The target was the head decoration protein from Eubacteriales.

Target sequence: MKVEKGKLIKESLNILASEKFTAFTYTVPASKGEMVEGRKIVKAGTILPENDATAKGVLLDDVDVTNGDNLGALIEQGFILKDRLPIAPATEAITALKQITFK

Starting antibody Fv, each chain numbered sequentially: VH: QVQLQQSGAELARPGASVKLSCKATGYTFTDSLMQWVKQRPGQGMEWIGAIFVSNDNTRYTQKFKGKATLTADKSSSTAFMQLRSLASEDSAVYYCARKPVQEPHSDTEYWGQGTTLTVSS VL: QAVVTQESALTTSPGETVTLTCRSSTGAVRRGQLANWVQEKPDHLFTGLIGGTSRRTPGVPARFSGSLIGDKAALTITGAQTEDEAIYFCALTHGISWVFGGGTKLTVL

Folding the sequences together gives this model.
């Protein structure tokens, strides 16, 4: 945590175990957001659309959805640090995400 | 194959409005974002805005709020951009571009051929 | 608002490898800002080359590749050809919007 000009400077938590990954643009629904310091945020590491057999990928960075749905990068292939995810991947989601290795 | 066919060249006077079209084929129209881009001769590209075709939600660069209005007709798979209060700086080539936003392995953009708009007194 | 910066011009020769870069005024290009690369040839012929930072559009020659290098997005042409002479634009995602760079004129002599 870094303080500058009397405020906290925050960055998305890095969930990648390796810089080698692919991702695609995804519409992140506002309904998946939670309030964080006056903003509605979908956290990095969220499995979308659901943490189940329908999973399409893992959100790379925090996405601000305060003003409604917004675009984010959804990891489809790569190596992910599962202990850094906001919610542990369900077994069905791991099975669906065949190109992702959870470490 | 994805194809975006834009309407033909437009000539307009200052103060008028024009409605440009972009007909999409070769993909599921409602599963994508349709974007609009402005290019003036010898200048860079400006992103105008986009429409989420599934629910008609729109977003605009601040400069284009009030200037551009984006709509889509799902039954004809056609996106539209209306430009109002035309001025000489609106003379440009306008492109539509499709971006998939719910499909793994499909983060590629397909562009229309452009529509030239000339605004002259 | 963010400004995306590209080299204004680069010159290469057939068979050489050339790398075009794309930098954001807001800091290092984040991995989530998925870079897109578009080629413009004469008469406004636009071809999408790379999406998602590294995903080559089907039908685009394998000599084109995209990546992040240091703080920038990069388009690398391995073994440039004379038909690669064009203007190359990058676009970075900032929320829902894209910010385009000014374009790089690539000359192949």
């Amino acid at each position: 945590m870094k303080v500058e000009k009397g405020k906290l400077i925050k960055e998305s938590l890095n969930i990648l175990a390796s810089e080698k990954f692919t991702a695609f643009t995804y519409t992140v629904p506002a309904s998946k957001g939670e309030m964080v310091e006056g903003r509605k945020i979908v956290k990095a590491g969220t499995i979308l659309p659901e943490n189940d057999a329908t999973a399409k990928g893992v959100l790379l960075d925090d996405v601000d959805v305060t003003n409604g749905d917004n675009l984010g990068a959804l990891i489809e292939q790569g190596f992910i640090l599962k202990d850094r995810l906001p919610i542990a991947p369900a077994t069905e989601a791991i099975t669906a995400l065949k190109q992702i290795t959870f470490k | 194959q994805v194809q975006l066919q834009q309407s033909g060249a437009e000539l307009a006077r200052p103060g008028a409005s024009v409605k440009l079209s972009c007909k999409a084929t070769g993909y599921t129209f409602t599963d994508s974002l349709m974007q609009w881009v402005k290019q003036r001769p010898g200048q860079g590209m400006e992103w105008i805005g986009a429409i989420f075709v599934s629910n008609d939600n729109t977003r605009y660069t601040q400069k284009f709020k009030g200037k551009a209005t984006l709509t889509a007709d799902k039954s004809s798979s056609t996106a539209f951009m209306q430009l109002r209060s035309l001025a000489s700086e609106d003379s440009a080539v306008y492109y539509c571009a499709r971006k998939p936003v719910q499909e793994p392995h499909s983060d590629t953009e397909y562009w229309g051929q452009g529509t030239t708009l000339t605004v002259s007194s | 608002q963010a400004v995306v910066t590209q080299e204004s011009a680069l010159t290469t020769s057939p068979g050489e490898t050339v790398t075009l870069t794309c930098r954001s005024s807001t800091g290092a290009v984040r991995r989530g800002q998925l870079a897109n690369w578009v080629q413009e040839k004469p008469d406004h012929l636009f071809t999408g080359l790379i999406g998602g930072t590294s995903r080559r559009t089907p039908g685009v020659p394998a000599r084109f590749s995209g990546s992040l290098i240091g703080d920038k997005a990069a388009l690398t042409i391995t073994g440039a050809q004379t038909e690669d002479e064009a203007i190359y634009f990058c676009a970075l995602t900032h929320g829902i919007s894209w910010v385009f760079g000014g374009g790089t004129k690539l000359t192949v002599l």

All structures and all shifts in binding came from computation, and none was checked by experiment.

## Heavy R59E

Heavy R59E, in CDR-H2, was predicted to impair binding. Arg59 had donated hydrogen bonds to the backbone of target Asn67 and Asp69, and the mutant could not be placed reliably. Glutamate cannot donate such bonds, and its charge may also have repelled Asp69.

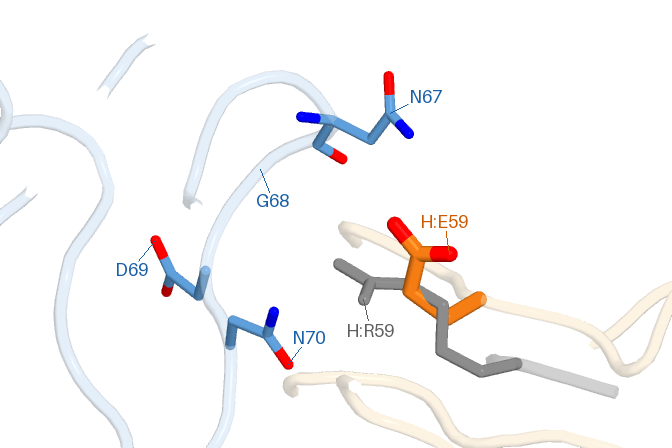
Heavy R59E beside target Asn67 to Asn70, with the old side chain gray, the new one orange and target residues blue. The close-ups each come from a single predicted structure, whose polar contacts are dashed; the description keeps to bonds found in a majority of the models.

## Light R30K

Light R30K, in CDR-L1, made the antibody less likely to bind, by the model. Arg30 had only grazed target Asp61, and lysine kept the positive charge, yet no dependable binding arrangement emerged. So faint a contact did not explain the loss.

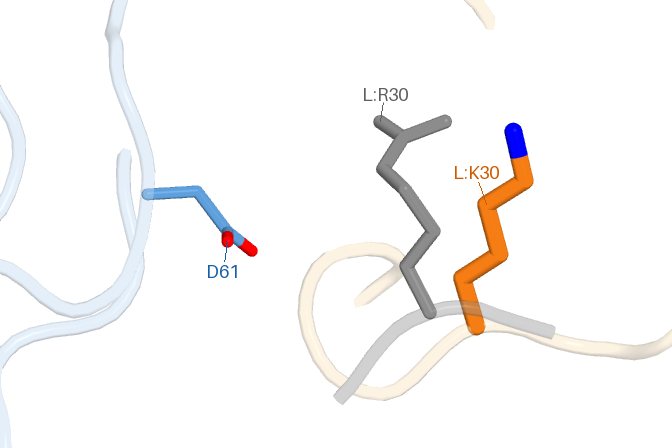
Light R30K near target Asp61.

## Heavy F52N

The predicted effect of heavy F52N, in CDR-H2, was negative. Phe52 had rested against target Thr27 and Leu71, whereas the mutant's position was uncertain. A small polar amide was probably a poor partner for the hydrophobic Leu71.

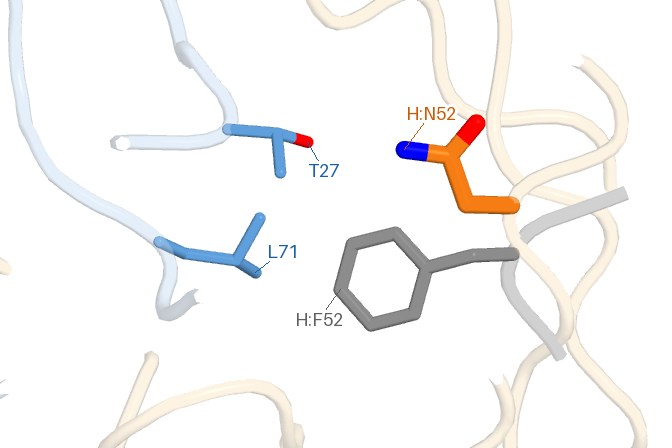
Heavy F52N with target Thr27 and Leu71.

## Heavy P104I

Heavy P104I, in CDR-H3, was expected to reduce affinity. Pro104 had lain against target Phe24 and Lys56, and with isoleucine the model found no convincing complex. Both residues are nonpolar, so proline's compact ring or its restraint on the backbone may have mattered.

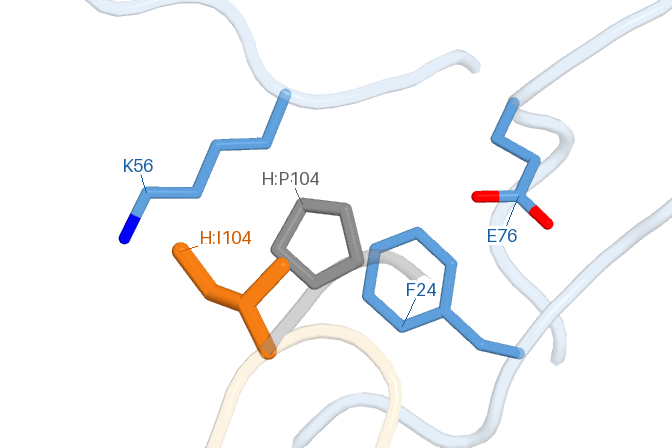
Heavy P104I with target Phe24, Lys56 and Glu76.

## Heavy K99L

Heavy K99L, in CDR-H3, left predicted binding about the same, and the parent sequence was kept. Lys99 had leaned on target Thr25, while leucine merely brushed target Leu71, and light Arg31 gained contact with target Leu60. The lysine's charge seemed dispensable.

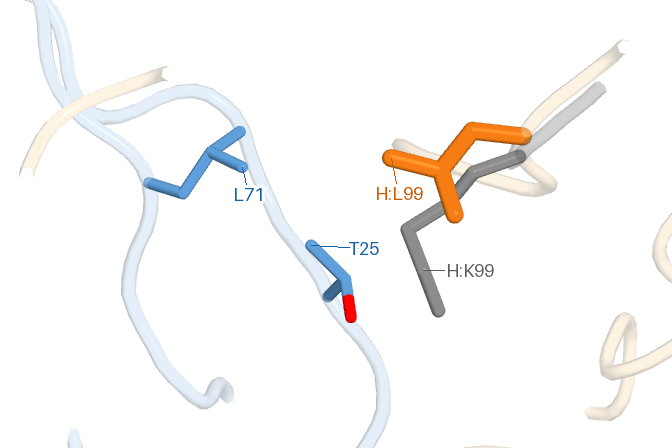
Heavy K99L with target Thr25 and Leu71.

## Light I96W

Light I96W, in CDR-L3, was predicted to improve binding, and this mutant became the parent sequence. Tryptophan kept isoleucine's contact with target Leu71 but lost a backbone hydrogen bond to target Asn70. Its broad ring plausibly suited the exposed leucine.

The heavy chain's contacts shifted too. Gln102 gave up a backbone hydrogen bond to target Lys56, paired its backbone with target Thr25, and both touched and hydrogen-bonded to target Thr27. Meanwhile, heavy Phe52 and Val101 lost their hold on Thr27. The benefit may have come partly from this rearrangement.

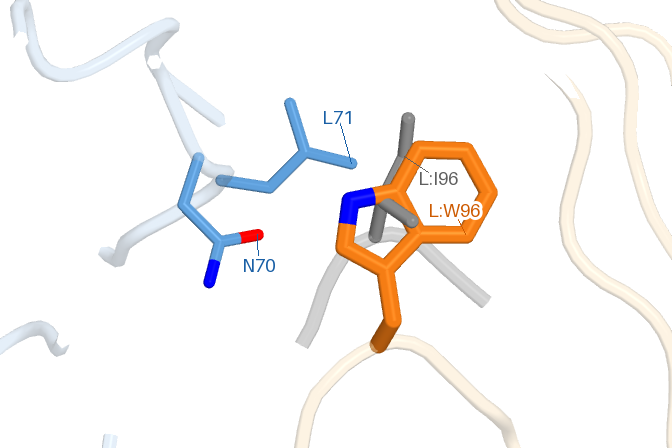
Light I96W with target Asn70 and Leu71.

## Light G95Q

With light G95Q, in CDR-L3, the antibody was expected to be a weaker binder. Gly95 had made no lasting contact with the target, and the mutant had no well-defined placement. Glycine may have allowed a turn needed to position the neighboring Trp96.

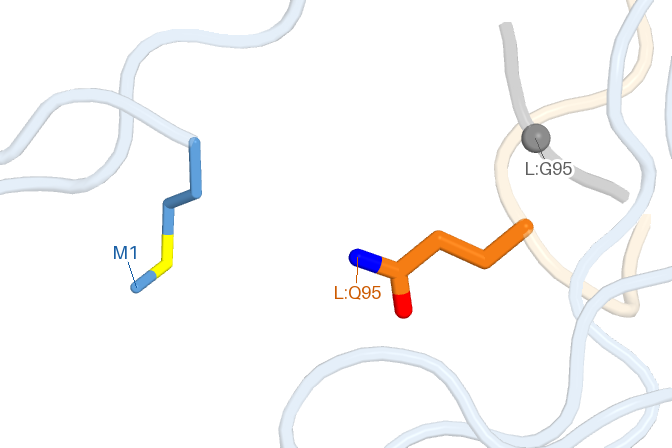
Light G95Q near target Met1.

## Light G32E

For light G32E, in CDR-L1, the predicted effect was negative. The backbone of Gly32 had hydrogen-bonded to target Asp61, and the mutant could not be modelled securely on the target. Glutamate probably brought unwelcome bulk and negative charge close to that aspartate.

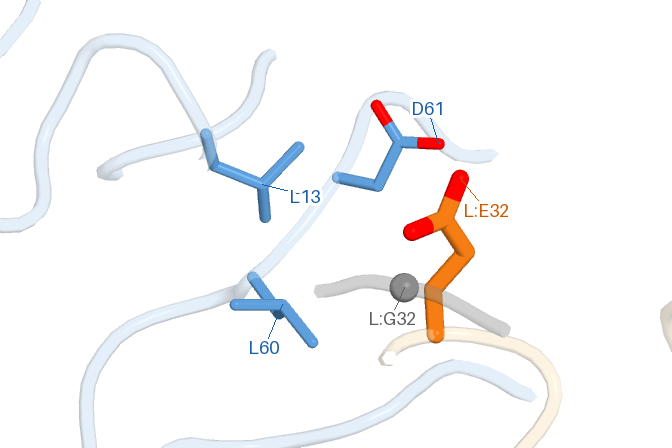
Light G32E with target Leu13, Leu60 and Asp61.

## Heavy S106A

Heavy S106A, in CDR-H3, was predicted to impair binding. Serine and alanine both only skimmed target Phe24. Elsewhere, heavy Arg59 and light Trp96 gained hydrogen bonds to the backbone of target Asp69, and Trp96 met target Asn70. However, heavy Gln102 lost its hydrogen bond to target Thr27, and light Thr26 left target Ile9. The serine hydroxyl may have helped shape the loop.

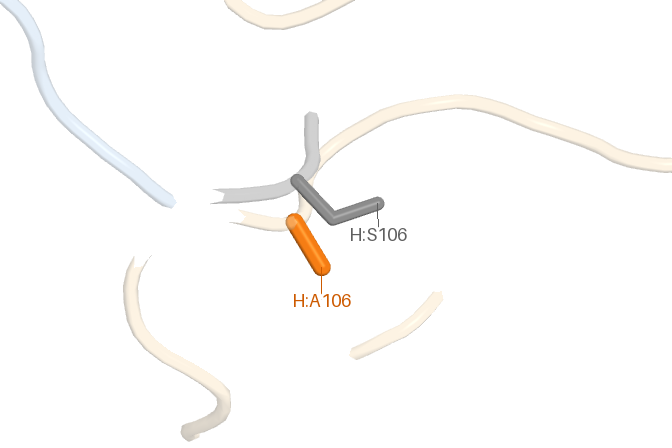
Heavy S106A, with no target residue close enough to be drawn.

## Light R31V

Light R31V, in CDR-L1, was expected to reduce affinity sharply. Arg31 had stretched across target Leu16, Phe21 and Leu60, and the mutant yielded no trustworthy complex. Although hydrophobic, valine was probably too short to cover this patch, and it lacked arginine's polar tip.

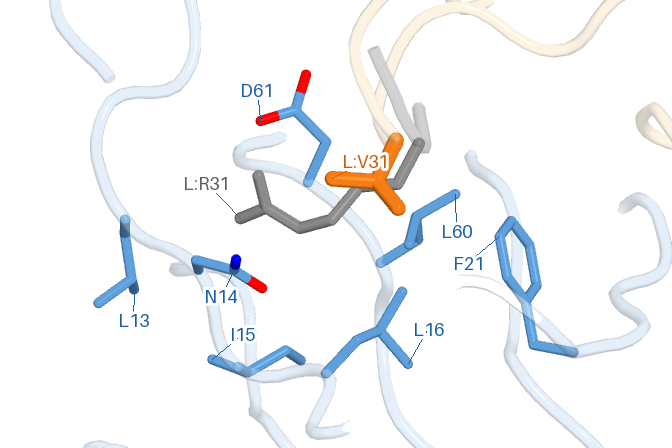
Light R31V among target Asn14, Leu16, Phe21, Leu60 and Asp61.

## Heavy R59L

By the model, heavy R59L was less likely to bind. Arg59 had no persistent target contact in this parent sequence, yet leucine left the complex poorly defined. Since glutamate had also fared badly, arginine may have offered intermittent hydrogen bonds or favorable charge near target Asp69.

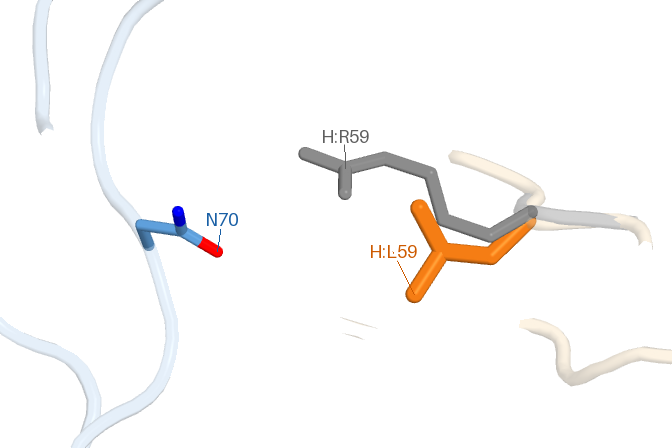
Heavy R59L near target Asn70, with the mutant laid onto the earlier design's pose.

## Light R30Y

Light R30Y was expected to give a weaker binder. Arg30 had just reached target Glu11 in this parent sequence, and the tyrosine mutant could not be positioned with confidence. As with lysine, the contacts offered no clear explanation.

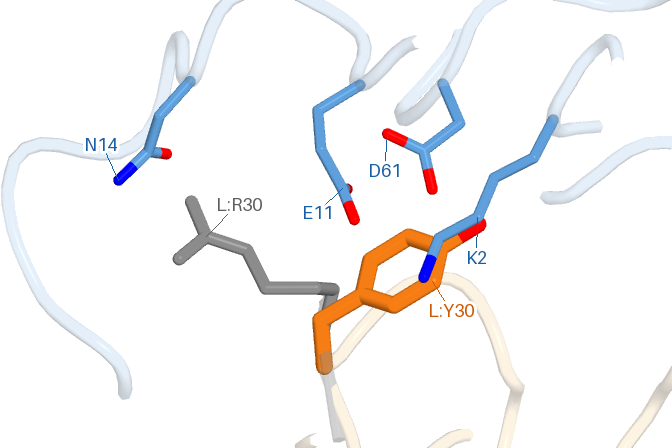
Light R30Y near target Lys2, Glu11, Asn14 and Asp61, with the mutant laid onto the earlier design's pose.

## Heavy E103D

The predicted effect of heavy E103D, in CDR-H3, was strongly negative. Glu103 had only lightly touched target Phe24 and Thr25, but aspartate left the binding geometry unresolved. The charge was unchanged, so the shorter side chain may have disturbed the loop between Gln102 and Pro104.

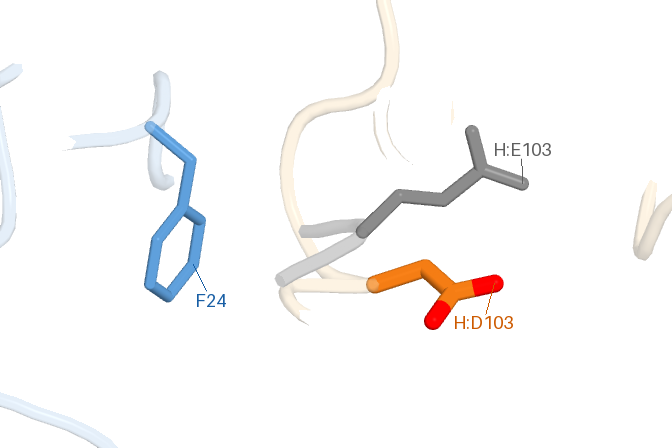
Heavy E103D near target Phe24.

## Heavy Q102N

Heavy Q102N, in CDR-H3, was expected to enhance affinity greatly, and the mutant became the parent sequence. Asparagine preserved glutamine's backbone pairing with target Thr25, its contact with Tyr26 and its hydrogen bond to Thr27. It no longer lay against Thr27 but added a hydrogen bond to that residue's backbone, while light Thr26 lost contact with target Ile9. The shorter amide apparently matched the edge of this target strand better.

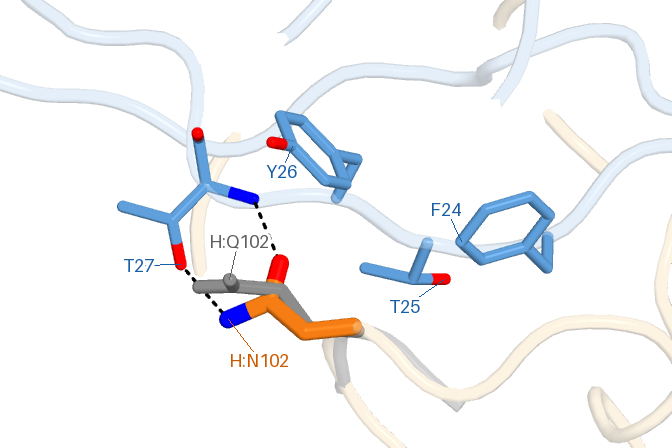
Heavy Q102N along target Phe24, Thr25, Tyr26 and Thr27.

## Light R30G

Light R30G made little difference to predicted binding and was not carried forward. Arg30 had formed a salt bridge with target Asp61 in this parent sequence, whereas glycine hardly reached target Leu60. Light Leu68 gained contact with target Glu19, and light Arg31 lost Leu60. The salt bridge thus seemed optional, and the earlier losses with lysine and tyrosine may have reflected awkward fit or different parent sequences.

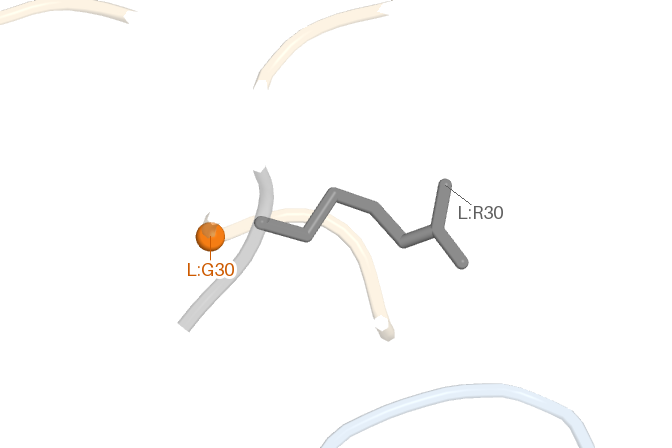
Light R30G, with the old binder laid onto the new pose and no target residue close enough to be drawn.

## Heavy F52L

Predicted binding was essentially unchanged by heavy F52L, so the parent sequence stayed. Phe52 had by then only grazed target Thr27, and leucine similarly grazed target Leu71. Heavy Asp107 gained contact with target Ala23 but lost Phe24 and its hydrogen bond to Thr25. Together with the asparagine result, this suggested that hydrophobicity mattered more than aromaticity, although the parent sequences differed.

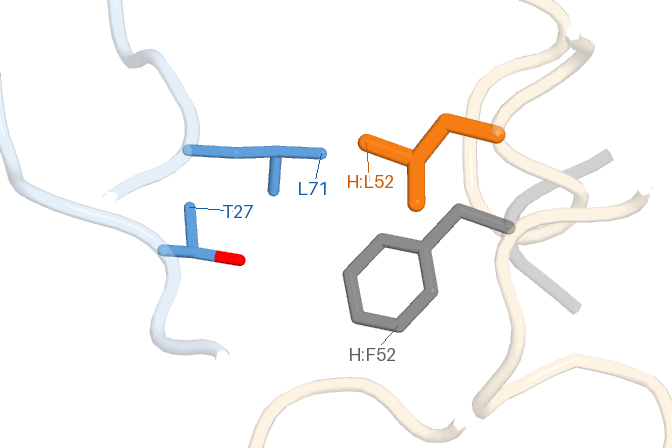
Heavy F52L with target Thr27 and Leu71.

## What the predictions favored

The best design carried light I96W and heavy Q102N. It was expected to be a much stronger binder than the starting antibody, with moderate confidence in the modelled interface.

Final sequence: VH: QVQLQQSGAELARPGASVKLSCKATGYTFTDSLMQWVKQRPGQGMEWIGAIFVSNDNTRYTQKFKGKATLTADKSSSTAFMQLRSLASEDSAVYYCARKPVNEPHSDTEYWGQGTTLTVSS VL: QAVVTQESALTTSPGETVTLTCRSSTGAVRRGQLANWVQEKPDHLFTGLIGGTSRRTPGVPARFSGSLIGDKAALTITGAQTEDEAIYFCALTHGWSWVFGGGTKLTVL

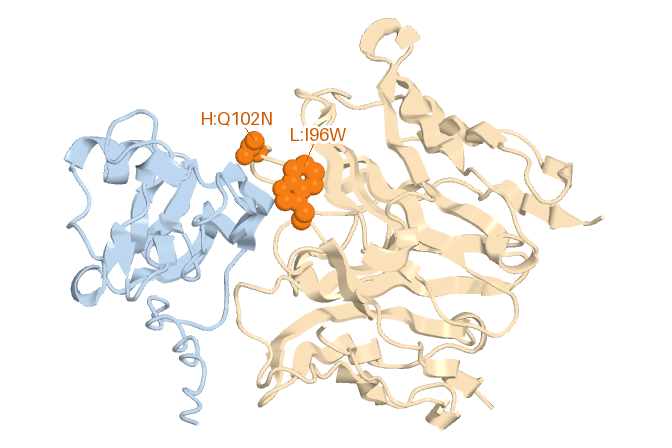
The final complex, with the target pale blue, the binder pale orange and the side chains that differ from the start as orange spheres.

The predictions favored a CDR-H3 fitted closely to the target strand from Phe24 to Thr27, with a short amide at heavy 102 for hydrogen bonding and proline at heavy 104 against Phe24. Target Leu71 suited hydrophobic partners, notably tryptophan at light 96. In CDR-L1, the model preferred a long arginine at light 31 near target Leu60, and glycine at light 32 beside target Asp61. Heavy His105 and light Arg55 engaged target Glu76, and light Leu34 covered target Ala23 and Ala73, though these positions went untested.

Heavy 99 and 52 tolerated leucine, and light 30 tolerated glycine but not lysine or tyrosine. The predictions argued against a small polar residue at heavy 52, and against replacing heavy Arg59, heavy Ser106 or light Gly95 despite their sparse contacts. Above all, they disfavored shortening light Arg31 or heavy Glu103.